# Shaping a nanobody against a bacterial DNA-binding protein

The target is a DNA-binding protein from Enterobacterales, possibly a single domain of it.

Target sequence: MAQGSTRSKVELFRKVFITHARQAGGSFVTVADRARIARHFLDYLKDNGIKLRQMDSLKVKYIEHYIAERKANNISHRTLQNEMSMLRAILAQAGKHKLADPDNARLSNRALGIADTSR

Starting nanobody: QVQLVESGGGLVQAGGSLRLSCAASGSIFKILFAGWYRQAPGKQREVVATSISEDDFVYADSVKGRFTISRDNDKNTVDLQMNNLKPEDTADYYCRALFQISPGDTKMYWGQGTQVTVSS

Predicted complex (target, then binder):
């Protein structure tokens, strides 16, 4: 029986990232939402030519750019706060604790401009 | 009010060169992220090149070695030098940029597009 087709390192990374999204705990609904958010973020990276092959290649600026684009598309601060909470859970599951820190100097809700103080 | 203004498109023979320019009009501190994207008739918009930072650039495989993205932070411009153009490069080309307007205030804009036609 023939082996399945060989997958690129980028596609393997996508599967690993989504696996972290599923394994970061919570209810079935939370897990489903986190996986959806993970896919949306990965699709954003792909659409902008960013090809990740491993977790150490994920940079702060990719998340900053993602949030900035969603703000430009009029996604609410509350929705973006939820998305960041779920992305932080993925990052923590993947062992990227500095990126996952809600008080990260560049990735906090305040630093990203999605805190409720901007009314 | 900030606007992105694209220029440099036009008709060129295959093998030729064009330089696209994307300039921010209005008050900004600097360009944080910028990229060039293209859309050919009947196709989805695709990334051509991005300047993720001053030192971090990404290119589509189809343009590597022929196209060069550069930015000028003093002029707030992002240029795409396109060499050895092919008919397959024919498309509407769009600039997109993330600007820092003031400390803690960033905005992302699309340009209006500029047409590039490469004749055989």

The target's site is mostly helical, including Asn48, Lys61, Tyr62, His65, Ala68 and Glu69, with a loop from Gly49 to Lys51. Both chains are numbered sequentially, without an antibody numbering scheme. Every structure and every verdict on binding here is computed rather than measured.

## 1. Ile52Leu

With Ile52Leu, the binder is predicted to bind about as before. Its CDR2 residue Ile52 rests against the target's Ile50, Lys61 and Tyr62. Leucine is similarly sized and hydrophobic, but the variant yields no reliable pose, so its contacts are unknown. The starting design stays.

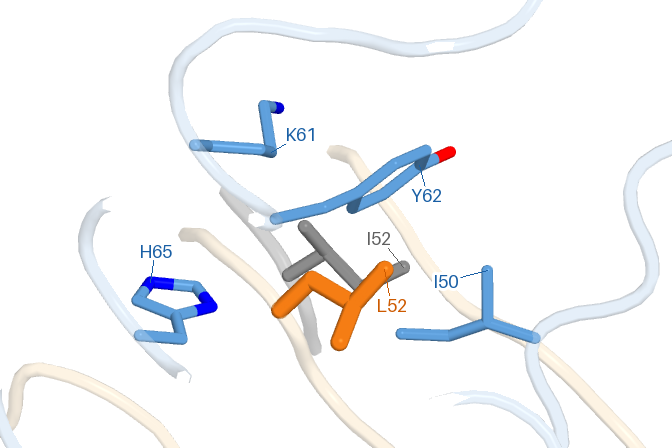
Ile52Leu, with the old side chain gray, the new one orange, and target Ile50, Lys61, Tyr62 and His65 blue. Only one of the repeated predictions is pictured each time, with dashes for its possible hydrogen bonds; the description keeps to bonds found in a majority of the models.

## 2. Lys30Ser

Under Lys30Ser, predicted affinity hardly moves. The binder's Lys30, in CDR1, has no steady hold on the target, so there may be little to lose. This pose is also uncertain, and the substitution is not kept.

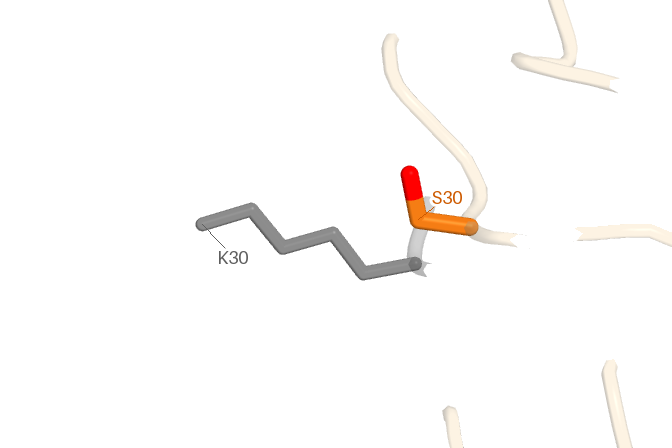
Lys30Ser, with no target residue near enough to draw.

## 3. Ile52Glu and Asp56Trp

Ile52Glu and Asp56Trp make the binder stick less tightly in the prediction, and are dropped. The first puts a charge at a hydrophobic contact, and the second removes the CDR2 carboxylate that pairs with target Lys59. Either could be responsible, and there is no dependable pose to consult.

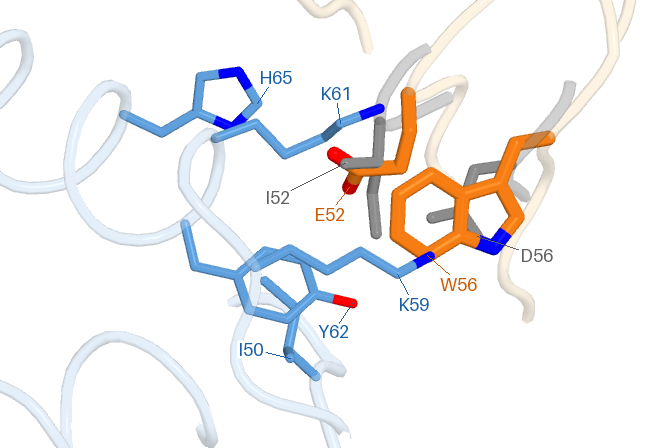
Ile52Glu and Asp56Trp laid onto the earlier pose, near target Ile50, Lys59, Lys61 and Tyr62.

## 4. Thr106Phe

Once Thr106Phe is in place, the binder is expected to bind more tightly. Threonine at this CDR3 position makes no lasting contact, whereas phenylalanine lies against the target's Ala68, Lys71 and Ala72. Small alanines leave room on a helix face, which the longer side chain probably fills. This becomes the best design so far.

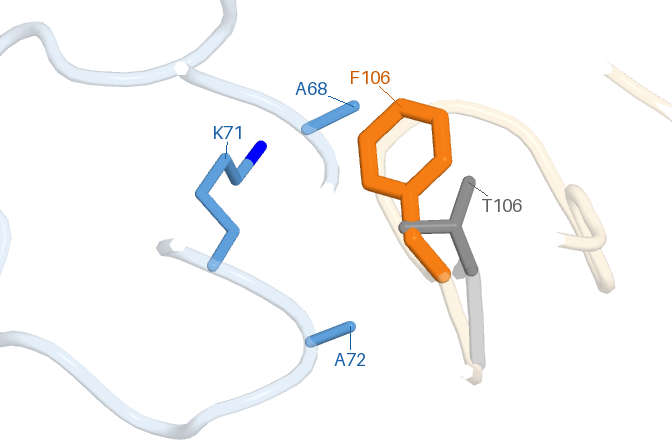
Thr106Phe beside target Ala68, Lys71 and Ala72, with the old binder laid onto the new pose.

## 5. Tyr59Gly and Leu98Pro

Under Tyr59Gly and Leu98Pro, computed affinity falls. The binder's Tyr59, in CDR2, only grazes target Lys51, while Leu98, in CDR3, packs against target Ala68 and Glu69. Neither replacement keeps a steady contact, and the binder's Arg96 loses its hydrogen bond to target Asn48. Both substitutions could also disturb the backbone, and neither is retained.

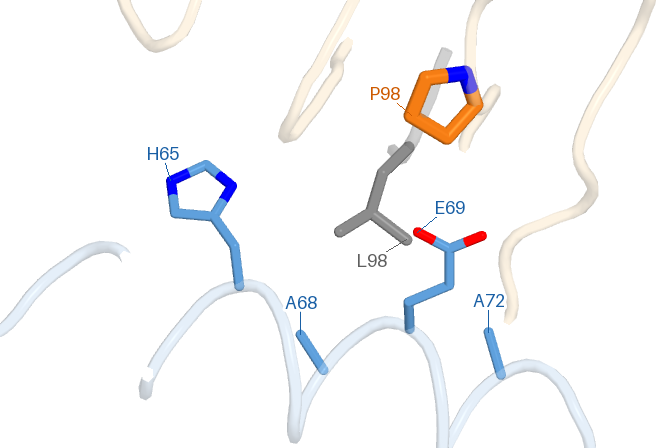
Leu98Pro near target His65, Ala68, Glu69 and Ala72.

## 6. Phe33Tyr, Val58Ile and Leu98Tyr

Together, Phe33Tyr, Val58Ile and Leu98Tyr are predicted to loosen binding greatly. The original side chains all touch the target: Phe33 (CDR1) at Asn48 and His65, Val58 (CDR2) at Gly49, and Leu98 at Ala68 and Glu69. Each replacement is larger, so crowding is possible, but no trustworthy pose emerges to show it. The variant is discarded.

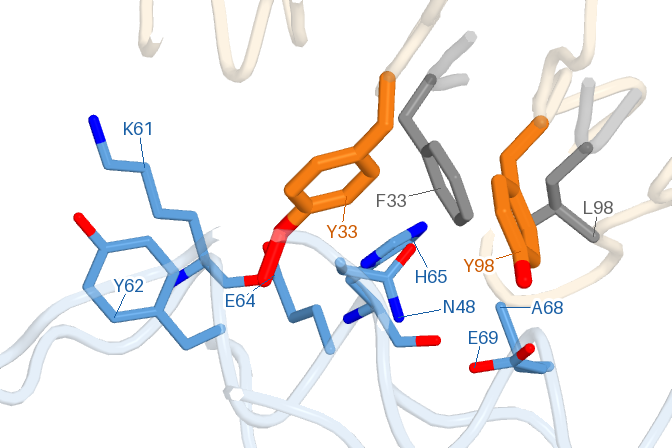
Leu98Tyr and Phe33Tyr near target Asn48, His65, Ala68 and Glu69.

## 7. Ile52Thr and Asp56Ile

With Ile52Thr and Asp56Ile, the binder is modelled to bind far more loosely. Threonine offers less hydrophobic surface to target Ile50 and Tyr62, and isoleucine cannot replace Asp56's salt bridges to target Lys59 and Lys61. Both are plausible costs, though the pose is unresolved. The Thr106Phe design remains the best so far.

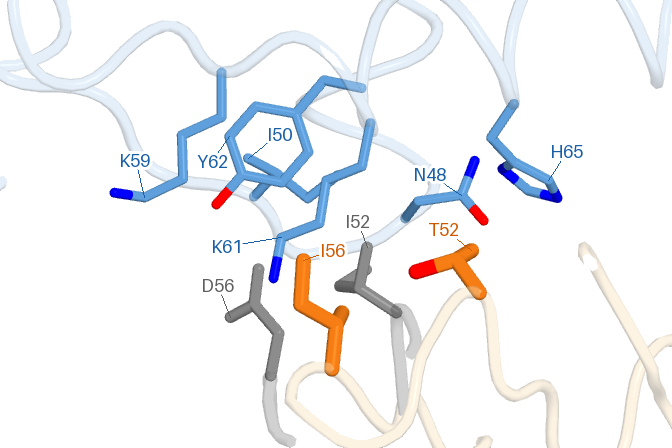
Ile52Thr and Asp56Ile near target Ile50, Lys59, Lys61 and Tyr62.

## 8. Val58His

Under Val58His, predicted affinity climbs sharply. Valine only leans on target Gly49, while histidine covers Gly49 and Ile50 and hydrogen-bonds to the Gly49 backbone. Glycine leaves its backbone accessible, which probably suits a flat, polar ring.

Nearby, the binder's Thr50 now meets target Asn48 and its Tyr59 backbone bonds to target Lys51, although framework Tyr37 loses its bond to Asn48. His58 is carried forward.

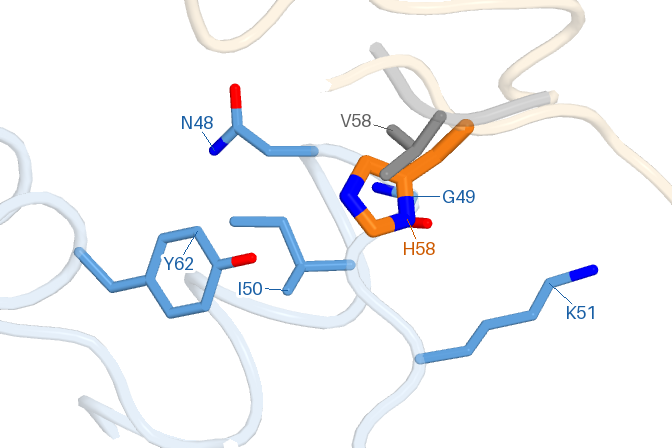
Val58His beside target Asn48, Gly49, Ile50, Lys51 and Tyr62.

## 9. Leu32Tyr and Gly104Phe

Leu32Tyr and Gly104Phe make the binder stick more tightly in the model. In CDR1, Tyr32 keeps leucine's contact with target His65 and extends to Ala68. In CDR3, Gly104 merely brushes target Lys71, whereas Phe104 forms a backbone hydrogen bond to it and reaches Leu112 and Gly113. The wider footprint may explain the gain, but the credit cannot be divided. Both join the best design so far.

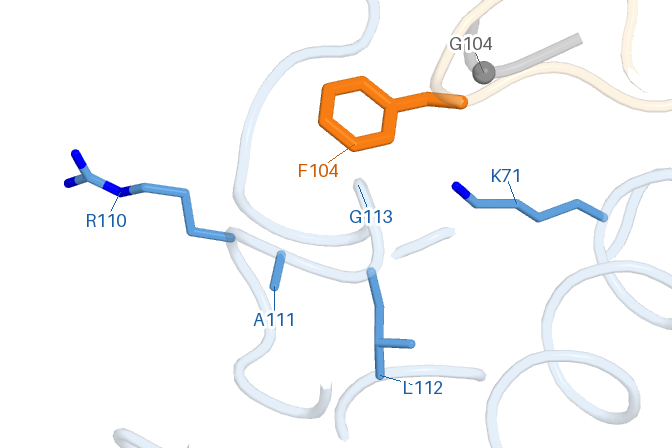
Gly104Phe near target Lys71, Arg110, Leu112 and Gly113.

## 10. Tyr32Asp and Phe33Tyr

With Tyr32Asp and Phe33Tyr, the binder is expected to bind more loosely. Asp32 gives up target Ala68 and scarcely reaches His65. Tyr33 keeps His65 and adds a hydrogen bond to target Glu69, but the binder's Leu98 loses touch with that glutamate. The lost packing may outweigh the new bond, and the pair is set aside.

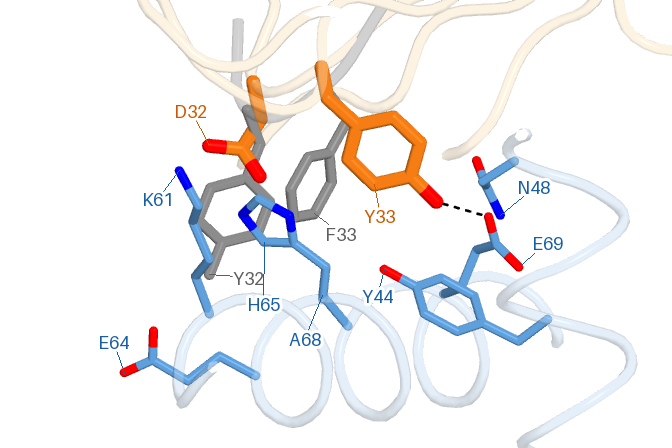
Phe33Tyr and Tyr32Asp near target His65, Ala68 and Glu69.

## 11. Phe33Arg and Phe104Pro

Under Phe33Arg and Phe104Pro, computed affinity stays about level. Arg33 trades packing on target His65 for a hydrogen bond to Asn48 and a salt bridge to Glu69, while the binder's Arg96 switches from Glu69 to target Asp47. Pro104 keeps the backbone bond to target Lys71 but leaves Leu112 and Gly113. Gains and losses may cancel, and neither substitution is kept.

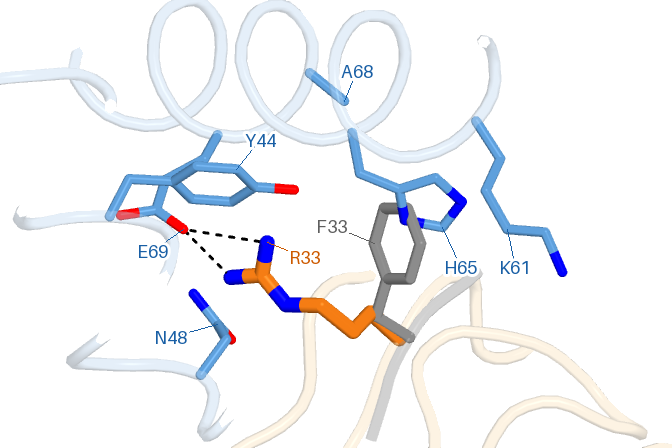
Phe33Arg near target Asn48, His65 and Glu69.

## 12. Leu98Ser

Leu98Ser is predicted to make the binder stick much less tightly. Serine holds none of leucine's contacts with target Ala68 and Glu69, and the binder's Asp55 also loses a salt bridge to target Lys61. As a lone substitution, this is good evidence that leucine's nonpolar bulk matters against this helix. Leu98 stays.

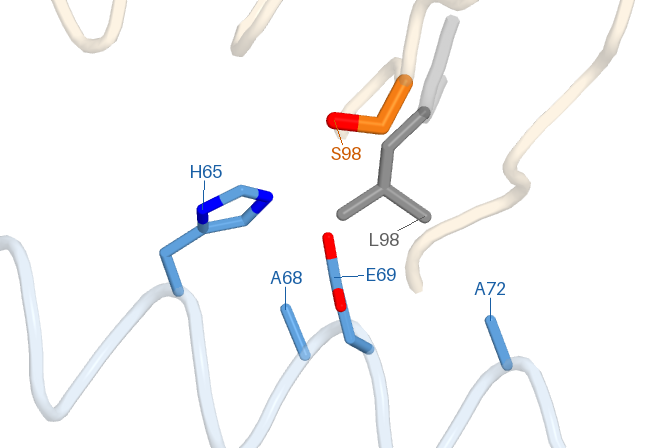
Leu98Ser near target His65, Ala68, Glu69 and Ala72.

## 13. Phe33Ser, Ile52Leu and Met108Gln

With Phe33Ser, Ile52Leu and Met108Gln, the binder is modelled to bind more tightly. Ser33 still touches target His65 and now hydrogen-bonds to it. Leu52 keeps target Ile50 and Tyr62, exchanging Lys61 for Asn48 and His65. In CDR3, Gln108 gives up methionine's contact with target Glu69 and only skims Ala72 and Asn73.

The binder's His58 also gains target Tyr62, though some CDR2 links to the target's lysines disappear. Ile52Leu alone made little difference in the starting design, so it may need these surroundings, or the gain may come from its companions. All three are carried forward.

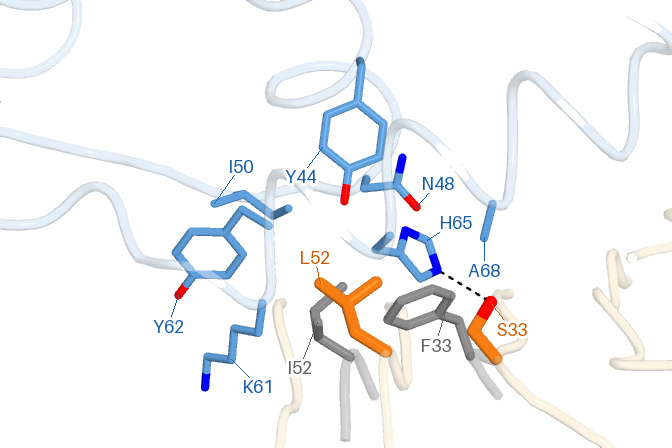
Ile52Leu and Phe33Ser near target Asn48, Ile50, Tyr62 and His65.

## 14. Tyr59Ile, Leu98Gly and Phe106Leu

Under Tyr59Ile, Leu98Gly and Phe106Leu, predicted affinity drops steeply. Position 59 loses its backbone bond to target Lys51, Gly98 abandons Ala68 and Glu69, and Leu106 keeps Ala68 while swapping Lys71 for Ala72. The binder's Phe104 also lets go of target Lys71 and Leu112. Given the Leu98Ser result, Gly98 is a likely contributor, though the others may share the cost. None is kept.

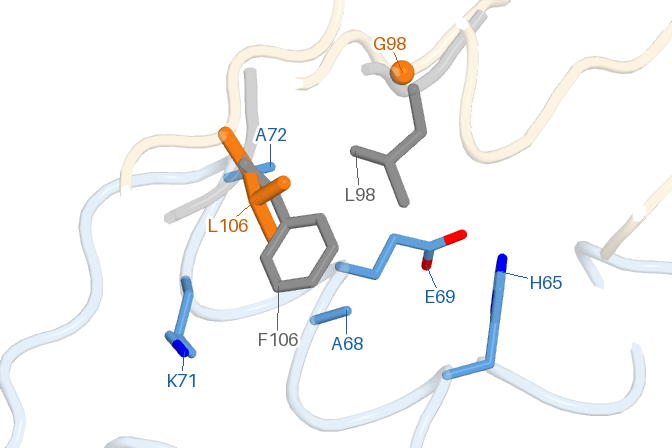
Phe106Leu and Leu98Gly near target Ala68, Glu69, Lys71 and Ala72.

## 15. Phe106Gln

Phe106Gln leaves the binder sticking about as before in the prediction. Glutamine keeps target Ala68 but loses Lys71, while the binder's Leu98 shifts from Ala68 to Ala72. An aromatic ring therefore seems dispensable here, and enough length to reach the helix may be what threonine lacked. With no gain, Phe106 stays.

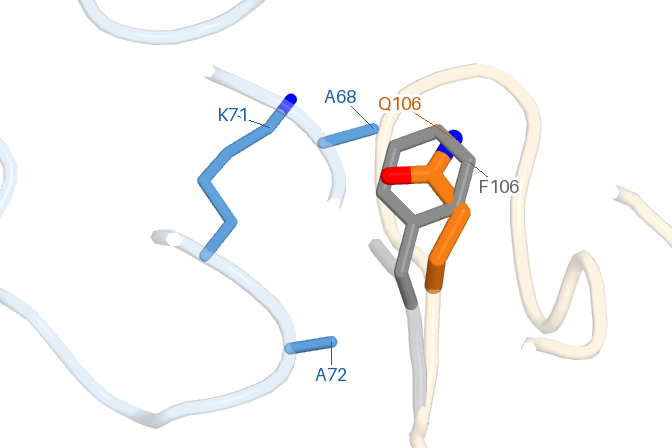
Phe106Gln beside target Ala68, Lys71 and Ala72.

## 16. Arg96Glu and Phe106Tyr

With Arg96Glu and Phe106Tyr, the binder is expected to bind far more loosely, and the variant is dropped. Arg96, in CDR3, hydrogen-bonds to target Asn48 and pairs with Glu69, so reversing its charge could turn attraction into repulsion. Tyr106 adds only a hydroxyl to the ring beside target Ala68 and Lys71. The charge reversal is the likelier cause, but it is not isolated and the pose is unreliable.

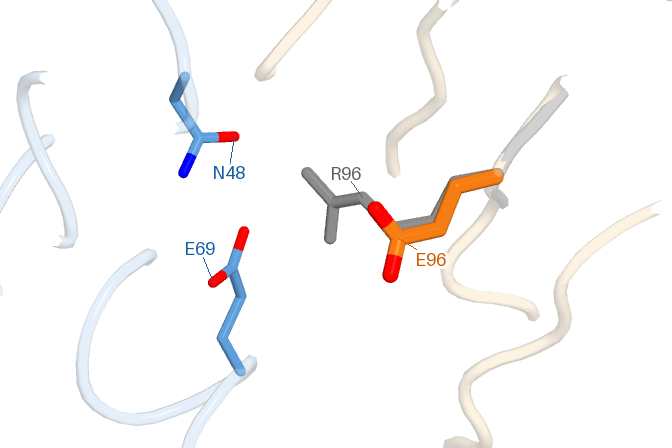
Arg96Glu laid onto the earlier pose, near target Asn48 and Glu69.

## What this target wants

The best design overall is variant 13, carrying Leu32Tyr, Phe33Ser, Ile52Leu, Val58His, Gly104Phe, Thr106Phe and Met108Gln. It is predicted to bind far better than the starting design, with a confidently modelled interface.

Final sequence: QVQLVESGGGLVQAGGSLRLSCAASGSIFKIYSAGWYRQAPGKQREVVATSLSEDDFHYADSVKGRFTISRDNDKNTVDLQMNNLKPEDTADYYCRALFQISPFDFKQYWGQGTQVTVSS

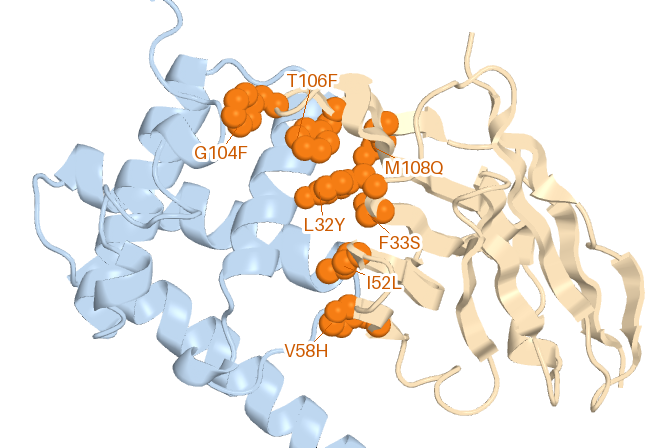
The final complex, with the target pale blue, the binder pale orange and side chains that differ from the start as orange spheres.

The predictions most clearly favor two binder residues: histidine at 58, against the target's Gly49 loop, and leucine at 98, against its Ala68 and Glu69. Binder position 106 seems to need reach toward that same helix, with phenylalanine or glutamine serving.

Support for the rest comes from combined substitutions and modelled contacts. It favors a hydrophobic side chain at binder position 52, near target Ile50 and Tyr62, and aromatic rings at 32 and 104 to widen the footprint. Position 33 need not be aromatic, since serine can hydrogen-bond to target His65. Complementary charges complete the interface: the binder's Arg96 faces target Glu69, its Asp56 faces Lys61, and its Asp61 faces Arg7 and Lys51.

Above all, the predictions argue against shrinking Leu98. More tentatively, they disfavor reversing Arg96's charge, putting aspartate at 32, or making position 52 polar while removing Asp56.